# Editing a minibinder against a Flavobacterium DUF7683 domain

The target is a DUF7683 domain-containing protein from Flavobacterium.

Target sequence: MIVREIAIYQKEGDKYIKSFEIDLSAEKLINILNVDTDKDPNVYMVYAINKAQFLQLQKLIPNLKEINFENVELFYECFQTK

Starting binder: SPEGETEEQAGIRHAIARELYDRFAAIFEAIAENPSPELEQALDDLYDLGYYIADIMADPDNYEEAYEILLAN

Folding the sequences together gives this model.
């Protein structure tokens, strides 16, 4: 099973803060994250989230509404589970 | 987080994700500055490595091995 997450890191020092599971389709993620589907068709790789992408995701993911984008680095991450 | 993943294992998973991102960012920046067939091949190779790593990471007990492979390549 594939789990898709937003991971939150401190802007300086790369310290991990927390992550949470997201329930977005690969199609939605491809569009928002500008995924190269020839190279990453399943969206398994890691993507940094810029401000414009954050604002789009924020509309779809309630957990992002309390995040101050300027204080953190946000990444899309993916992993397998049994 | 994956079932049965320890805090230590989660730390390794995040370190792997960060290393992969840093490599992608470095290649994308290099391509943006001076594109070349060699850089495009490096990008393709990194995607292939990333998918290979993802397969190993299906079991959290293998994260340390996955990280060692990533750092060696």
């Amino acid at each position: 099973m594939i789990v898709r997450e937003i991971a939150i890191y401190q802007k300086e020092g790369d310290k991990y803060i927390k992550s949470f599971e997201i329930d977005l389709s690969a199609e939605k993620l491809i569009n928002i994250l500008n995924v190269d589907t020839d190279k990453d068709p399943n969206v398994y790789m890691v993507y940094a989230i810029n401000k414009a992408q954050f604002l789009q995701l924020q509309k779809l993911i309630p957990n992002l509404k309390e995040i101050n984008f300027e204080n953190v680095e946000l990444f899309y991450e993916c992993f397998q589970t049994k | 987080s994956p079932e049965g993943e320890t805090e230590e294992q989660a730390g390794i998973r995040h370190a792997i994700a960060r290393e992969l991102y840093d490599r992608f960012a470095a290649i994308f920046e290099a391509i943006a500055e001076n594109p070349s067939p060699e850089l495009e091949q490096a990008l393709d190779d990194l995607y292939d490595l990333g998918y290979y790593i993802a397969d190993i990471m299906a079991d959290p007990d293998n994260y340390e091995e996955a990280y060692e492979i990533l750092l060696a390549n």

All structures and binding changes here are computed predictions, unconfirmed by measurement.

## Trial 1: F24L + M57R

Is F24L + M57R a good idea for binding? Neither good nor bad: predicted binding holds steady. On the binder's first helix, Leu24 rests against target Met45 as Phe24 did. On the second, Arg57 hydrogen-bonds to the target's Cys78 backbone, whereas Met57 only grazed target Gln80. The starting design remains the template, the best so far, on which new edits are made.

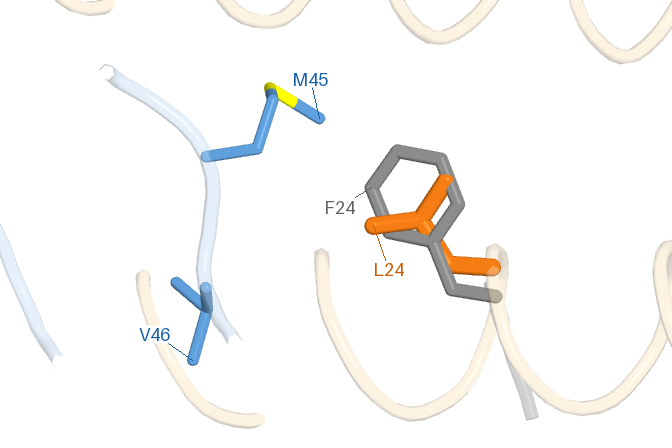
F24L beside target Met45 and Val46, with the old side chain gray, the new one orange and the target's residues blue. Here and below, any dashes link polar atoms that lie close in one sampled model; the text counts only contacts that most of the models share.

## Trial 2: R18E + A58G

Does R18E + A58G improve binding? No, it is predicted to make binding much worse, and no reliable complex emerges. In the template, binder Arg18 on the first helix forms salt bridges with target Asp14 and Glu73, which would probably repel a glutamate. Glycine also removes Ala58's contact with target Gln80 and may loosen the second helix. Either edit could be responsible.

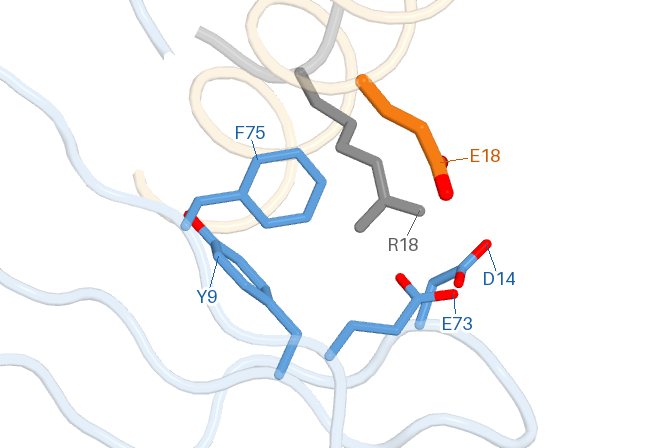
R18E with target Tyr9, Asp14, Glu73 and Phe75.

## Trial 3: Y51N

How does Y51N look for binding? Poor: predicted binding deteriorates sharply. Tyr51, on the binder's second helix, lies against target loop residues Asp40, Tyr44 and Met45, hydrogen-bonding to Asp40 and the Asn42 backbone. Asparagine only brushes Met45, and binder Tyr47 loses touch with Asp40. The shorter side chain apparently cannot reach into this loop.

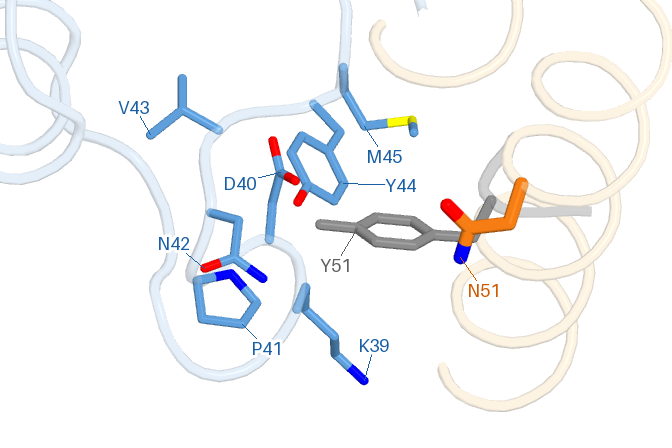
Y51N beside the target loop from Lys39 to Met45.

## Trial 4: D44T

Is D44T a good or bad idea? Neither, really, as modelled binding holds steady. Asp44, on the binder's second helix, forms a salt bridge with target Lys39. Threonine hardly reaches that lysine, though binder Leu43 now leans on it. The charge pair seems dispensable, and the template keeps Asp44.

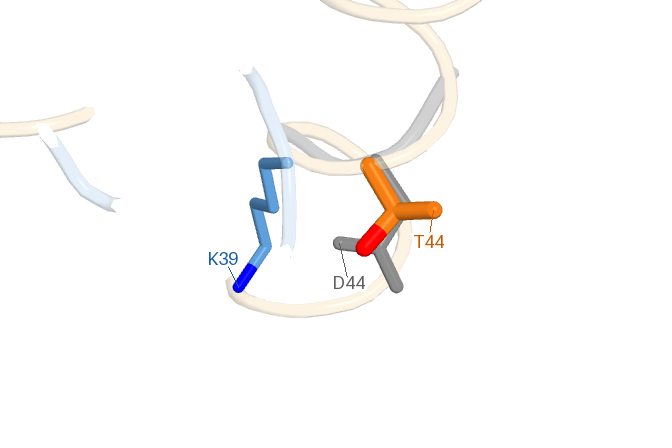
D44T next to target Lys39.

## Trial 5: Y51D

Does Y51D improve binding? No, expected binding is far weaker. Like asparagine, aspartate gives up the binder tyrosine's hydrogen bonds and only skims target Met45. Its charge may sit badly near target Asp40, but neutral asparagine also fares poorly, so losing the ring and its hydroxyl is the simpler explanation.

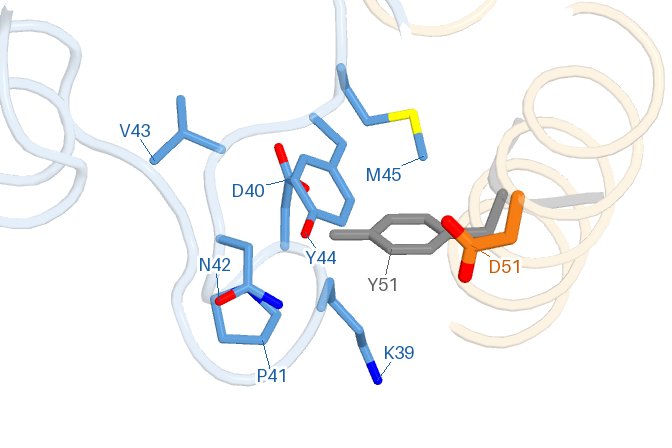
Y51D with target residues Lys39 through Met45.

## Trial 6: S1N + Y51N

How does S1N + Y51N look? Poor, with a steep fall in predicted binding. At the binder's N-terminus, Asn1 grazes target Glu5 and Ser19, much as Ser1 grazed Glu5 and Phe79. Binder Asn51 holds no lasting contact. Y51N alone causes a large drop, and S1N does not rescue it.

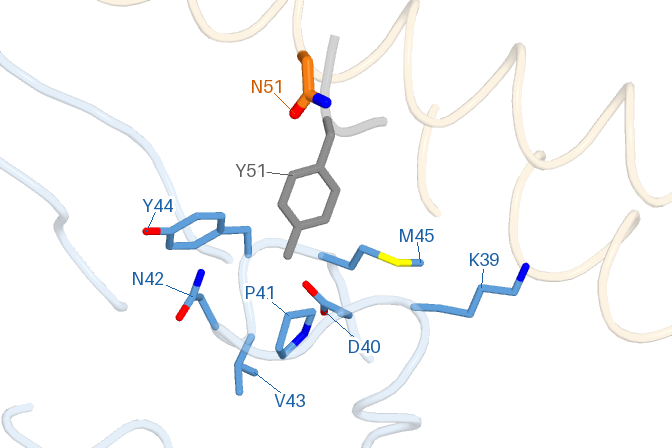
Y51N and the target's Lys39 to Met45 loop.

## Trial 7: A17E

Is A17E a good idea for binding? A bad one: predicted binding drops heavily, and the binder cannot be placed with confidence. Ala17, on its first helix, sits against Glu77 in a target strand. Glutamate probably crowds that spot while bringing two negative charges together.

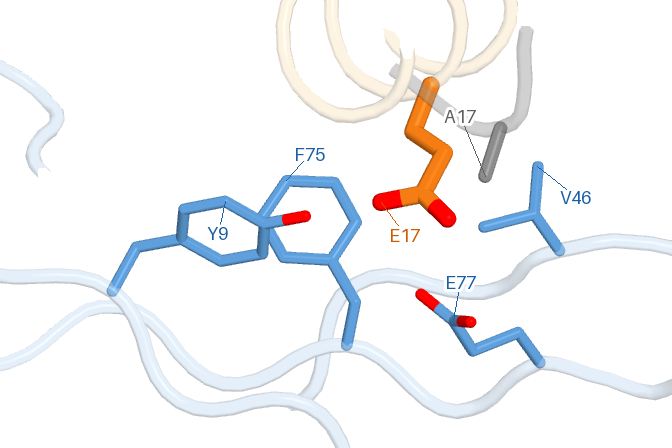
A17E among target Tyr9, Val46, Phe75 and Glu77.

## Trial 8: A17R + R18L

Does A17R + R18L improve binding? No, computed binding is much worse, with no dependable pose. Binder Arg17 could complement target Glu77 in charge, but may be too bulky for alanine's place. Leu18 cannot make Arg18's salt bridges to target Asp14 and Glu73. The two effects cannot be separated.

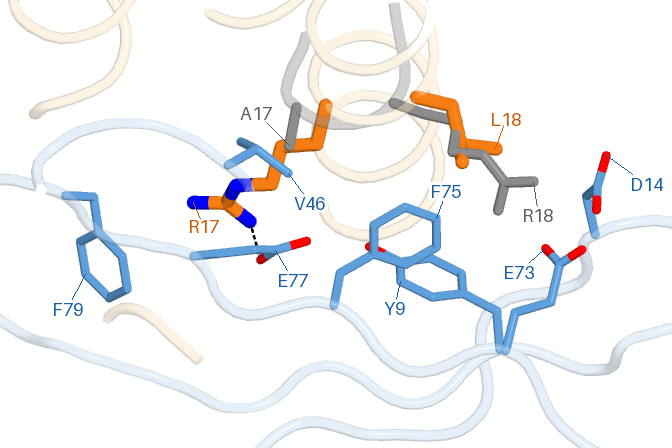
A17R + R18L with target residues including Asp14, Glu73, Phe75 and Glu77.

## Trial 9: A10E

How does A10E look for binding? Promising: predicted binding improves. Ala10, on the binder's first helix, has no consistent partner, while glutamate reaches target Tyr16 and hydrogen-bonds to it. A carboxylate suits a tyrosine hydroxyl, which plausibly explains the gain. A10E joins the template.

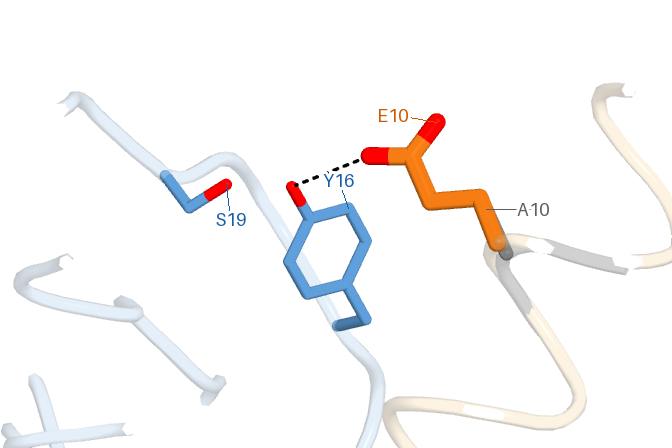
A10E near target Tyr16 and Ser19.

## Trial 10: D55L

Is D55L a good or bad idea? Bad: expected affinity falls a long way, and the binding pose becomes uncertain. Asp55, on the binder's second helix, makes only glancing contact with target Gln80, so its contacts do not explain so large a loss.

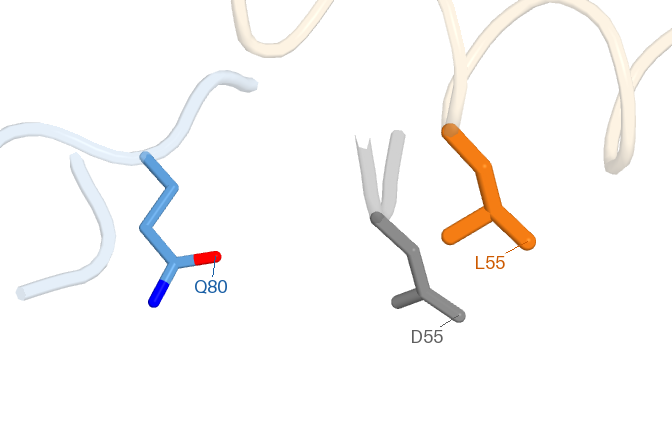
D55L beside target Gln80.

## Trial 11: D44E

Does D44E improve binding? No, it is predicted to be roughly neutral. Binder Glu44 lies against target Lys39 without the salt bridge that Asp44 makes. As with threonine, losing the bridge seems to cost little, and Asp44 stays.

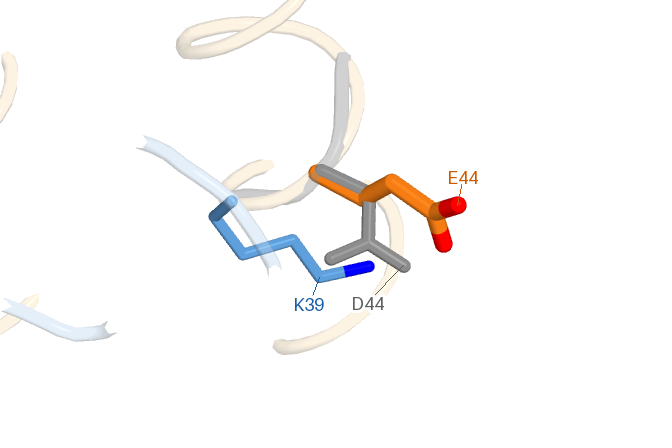
D44E alongside target Lys39.

## Trial 12: H14K + Y51L

How does H14K + Y51L look? Poor: modelled binding deteriorates greatly, leaving no trustworthy pose. His14, on the binder's first helix, rests on target Tyr16 and hydrogen-bonds to Glu77, a fit that flexible lysine may not reproduce. Leucine lacks the hydroxyl of binder Tyr51. Earlier replacements make position 51 a likely contributor, leaving the effect of H14K unknown.

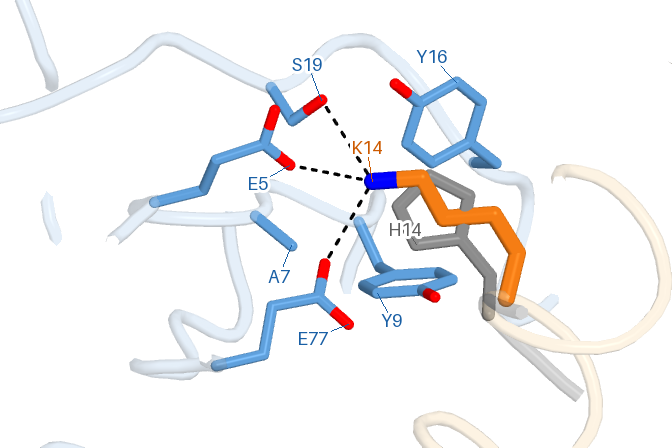
H14K with target residues including Tyr9, Tyr16 and Glu77.

## Trial 13: F24K

Is F24K a good idea for binding? It is: predicted affinity rises. Binder Lys24 trades phenylalanine's contact with target Met45 for a hydrogen bond to the Val46 backbone. Nearby, binder Leu43 settles against target Lys39, and binder Tyr51 gains packing on Asn42 while losing Met45. Leucine at position 24 showed no gain alongside M57R, so a long hydrogen-bond donor may be what helps. F24K enters the template.

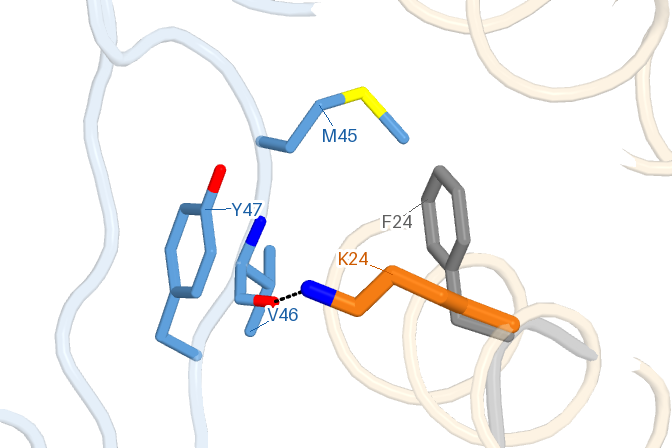
F24K beside target Met45, Val46 and Tyr47.

## Trial 14: P2A

Does P2A improve binding? No, computed binding is about the same. Pro2, in the binder's N-terminal loop, just brushes target Thr81, and alanine makes no persistent contact. Binder His14 also loses a hydrogen bond to target Tyr9, with little apparent effect. The template keeps Pro2.

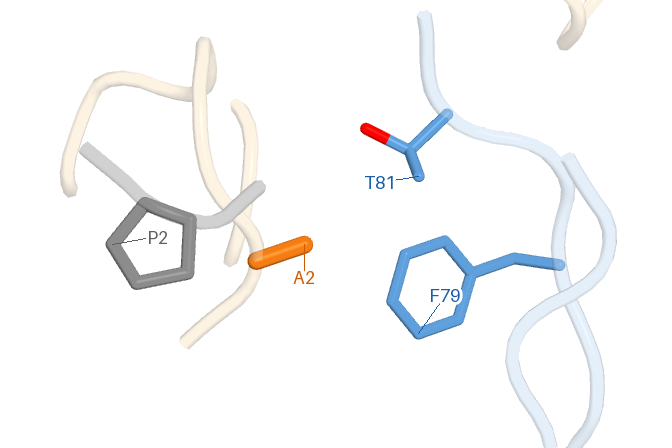
P2A near target Phe79 and Thr81, with the old binder laid onto the new pose.

## Trial 15: A54F + M57A

How does A54F + M57A look? Promising, with stronger predicted binding. On the binder's second helix, Ala54 only grazes target Tyr44 and Gln80. Phe54 nestles against Ile2, Tyr44, Cys78, Phe79 and Gln80, and its backbone hydrogen-bonds to Gln80. Binder Ala57 gives up methionine's faint contact with Gln80, while binder Tyr51 regains target Met45. Filling this largely hydrophobic patch is a plausible reason, though neither edit is tested alone. Both pass into the template.

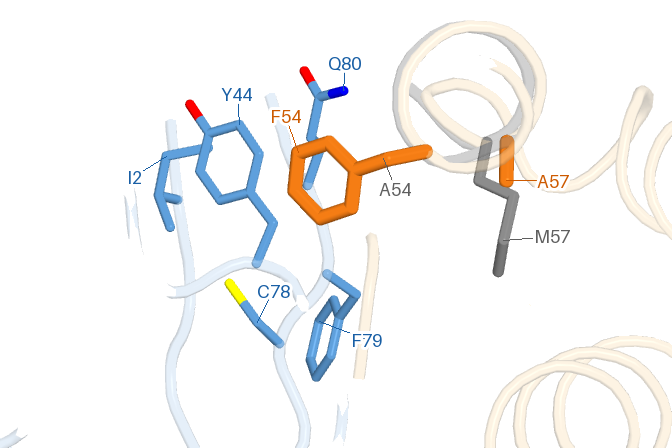
A54F + M57A with target Ile2, Tyr44, Cys78, Phe79 and Gln80.

## Trial 16: K24F + F54A

Is K24F + F54A a good or bad idea? Bad, as predicted binding drops. Binder Phe24 returns to target Met45 and forfeits lysine's bond to the Val46 backbone. Binder Ala54 keeps the backbone hydrogen bond to target Gln80 but loses the ring's packing. The result fits the earlier gains without showing how much each reversal costs.

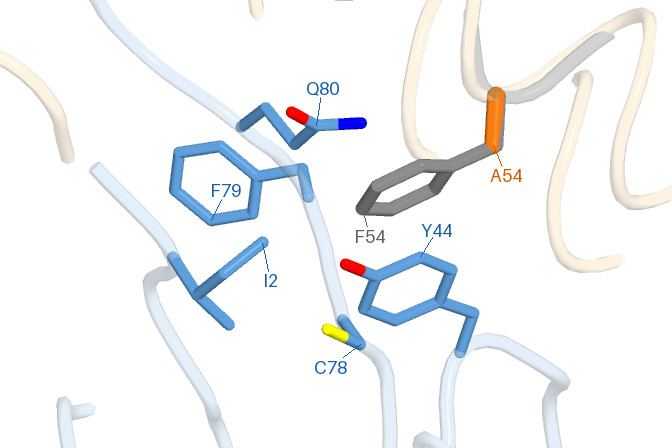
F54A with target Ile2, Tyr44, Cys78, Phe79 and Gln80.

## Trial 17: S1M

Does S1M improve binding? No, it is modelled as roughly neutral. Binder Ser1 scarcely meets target Phe79, and methionine finds no stable partner. Elsewhere, binder Asp59, Pro60 and Asp61 pick up contacts with target Thr81 or Lys82, while binder Ala58 leaves Gln80. These shifts bring no clear benefit, so Ser1 stays.

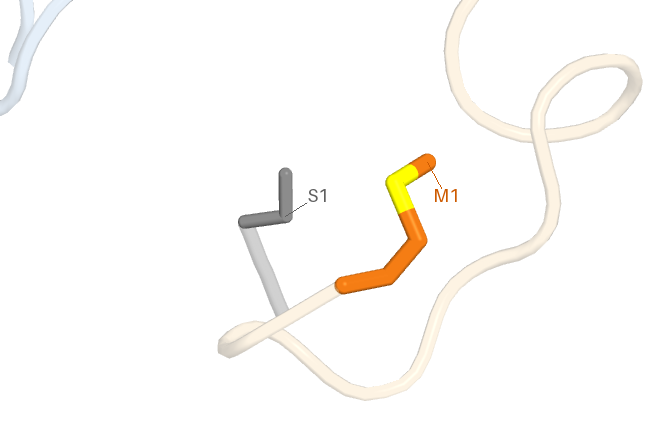
S1M, with the old binder laid onto the new pose and no target residue close enough to draw.

## Trial 18: E3Q

How does E3Q look for binding? Unremarkable, with predicted binding essentially unchanged. In the binder's N-terminal loop, Glu3 makes a backbone hydrogen bond to target Thr81. Glutamine instead lies against Phe79 and Thr81, while binder Pro2 loses Phe79. The exchange appears even, and Glu3 is kept.

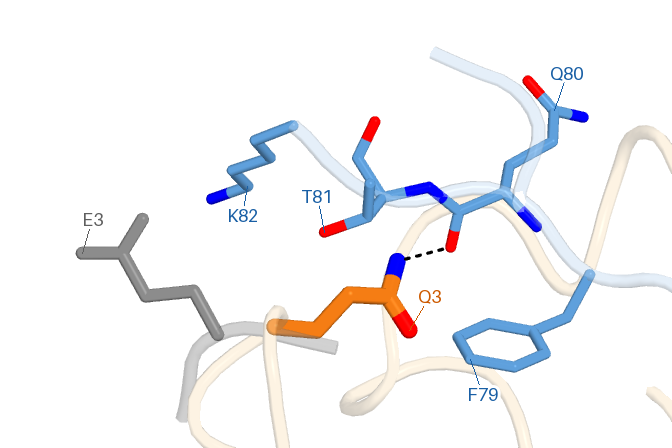
E3Q beside target Phe79, Gln80, Thr81 and Lys82.

## Trial 19: R18F + A58L

Is R18F + A58L a good idea? No, expected binding drops. Binder Phe18 preserves arginine's packing on target Tyr9, Asp14 and Phe75 but loses the salt bridge to Glu73. Binder Leu58 touches target Gln80 as alanine did. The missing charge is a likely cause, although leucine's bulk could contribute. Neither edit is kept.

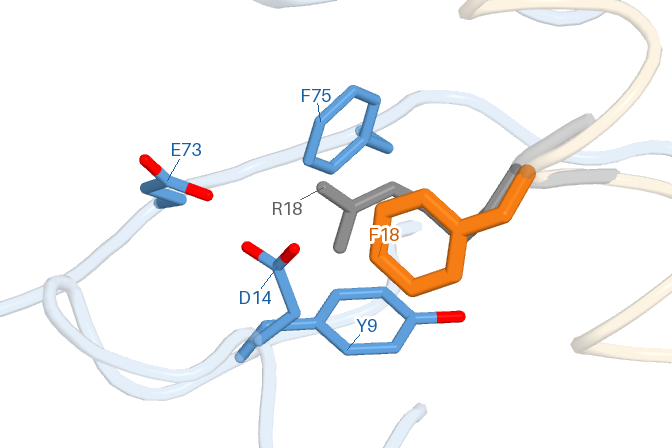
R18F with target Tyr9, Asp14, Glu73 and Phe75.

## What this target wants from a binder

The best design is the template from trial 15, carrying A10E + F24K + A54F + M57A. It is predicted to bind far better than the starting design, with a confidently modelled interface.

Final binder: SPEGETEEQEGIRHAIARELYDRKAAIFEAIAENPSPELEQALDDLYDLGYYIFDIAADPDNYEEAYEILLAN

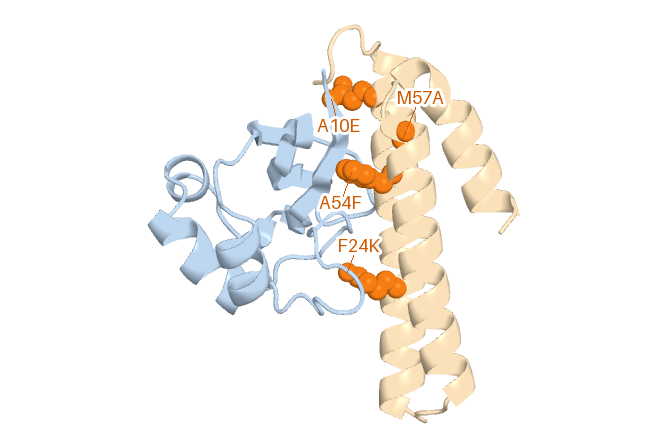
The whole final complex, with the target pale blue, the binder pale orange and side chains that differ from the start as orange spheres.

On the binder's second helix, the predictions favor tyrosine at position 51, with its ring and hydroxyl engaging the target's Asp40 to Met45 loop. They also favor a large aromatic at 54, introduced alongside Ala57, over the patch around target Ile2, Tyr44 and Phe79.

On the first helix, they favor a small residue at 17, facing target Glu77, and a long donor such as lysine at 24, reaching the target's Val46 backbone. Glutamate at 10 helps, although its bond to target Tyr16 is not a steady feature of the final model. Arginine at 18 suits the target's acidic Asp14 and Glu73, but is only ever replaced in paired edits, as is His14. Binder Arg13, Tyr21 and Tyr47 also carry the interface and remain untested.

Binder positions 1 to 3 and 44 tolerate the edits tried without gaining from them. The predictions argue against short polar side chains at 51, glutamate at 17, leucine in place of Asp55 and, less certainly, giving up the positive charge at 18.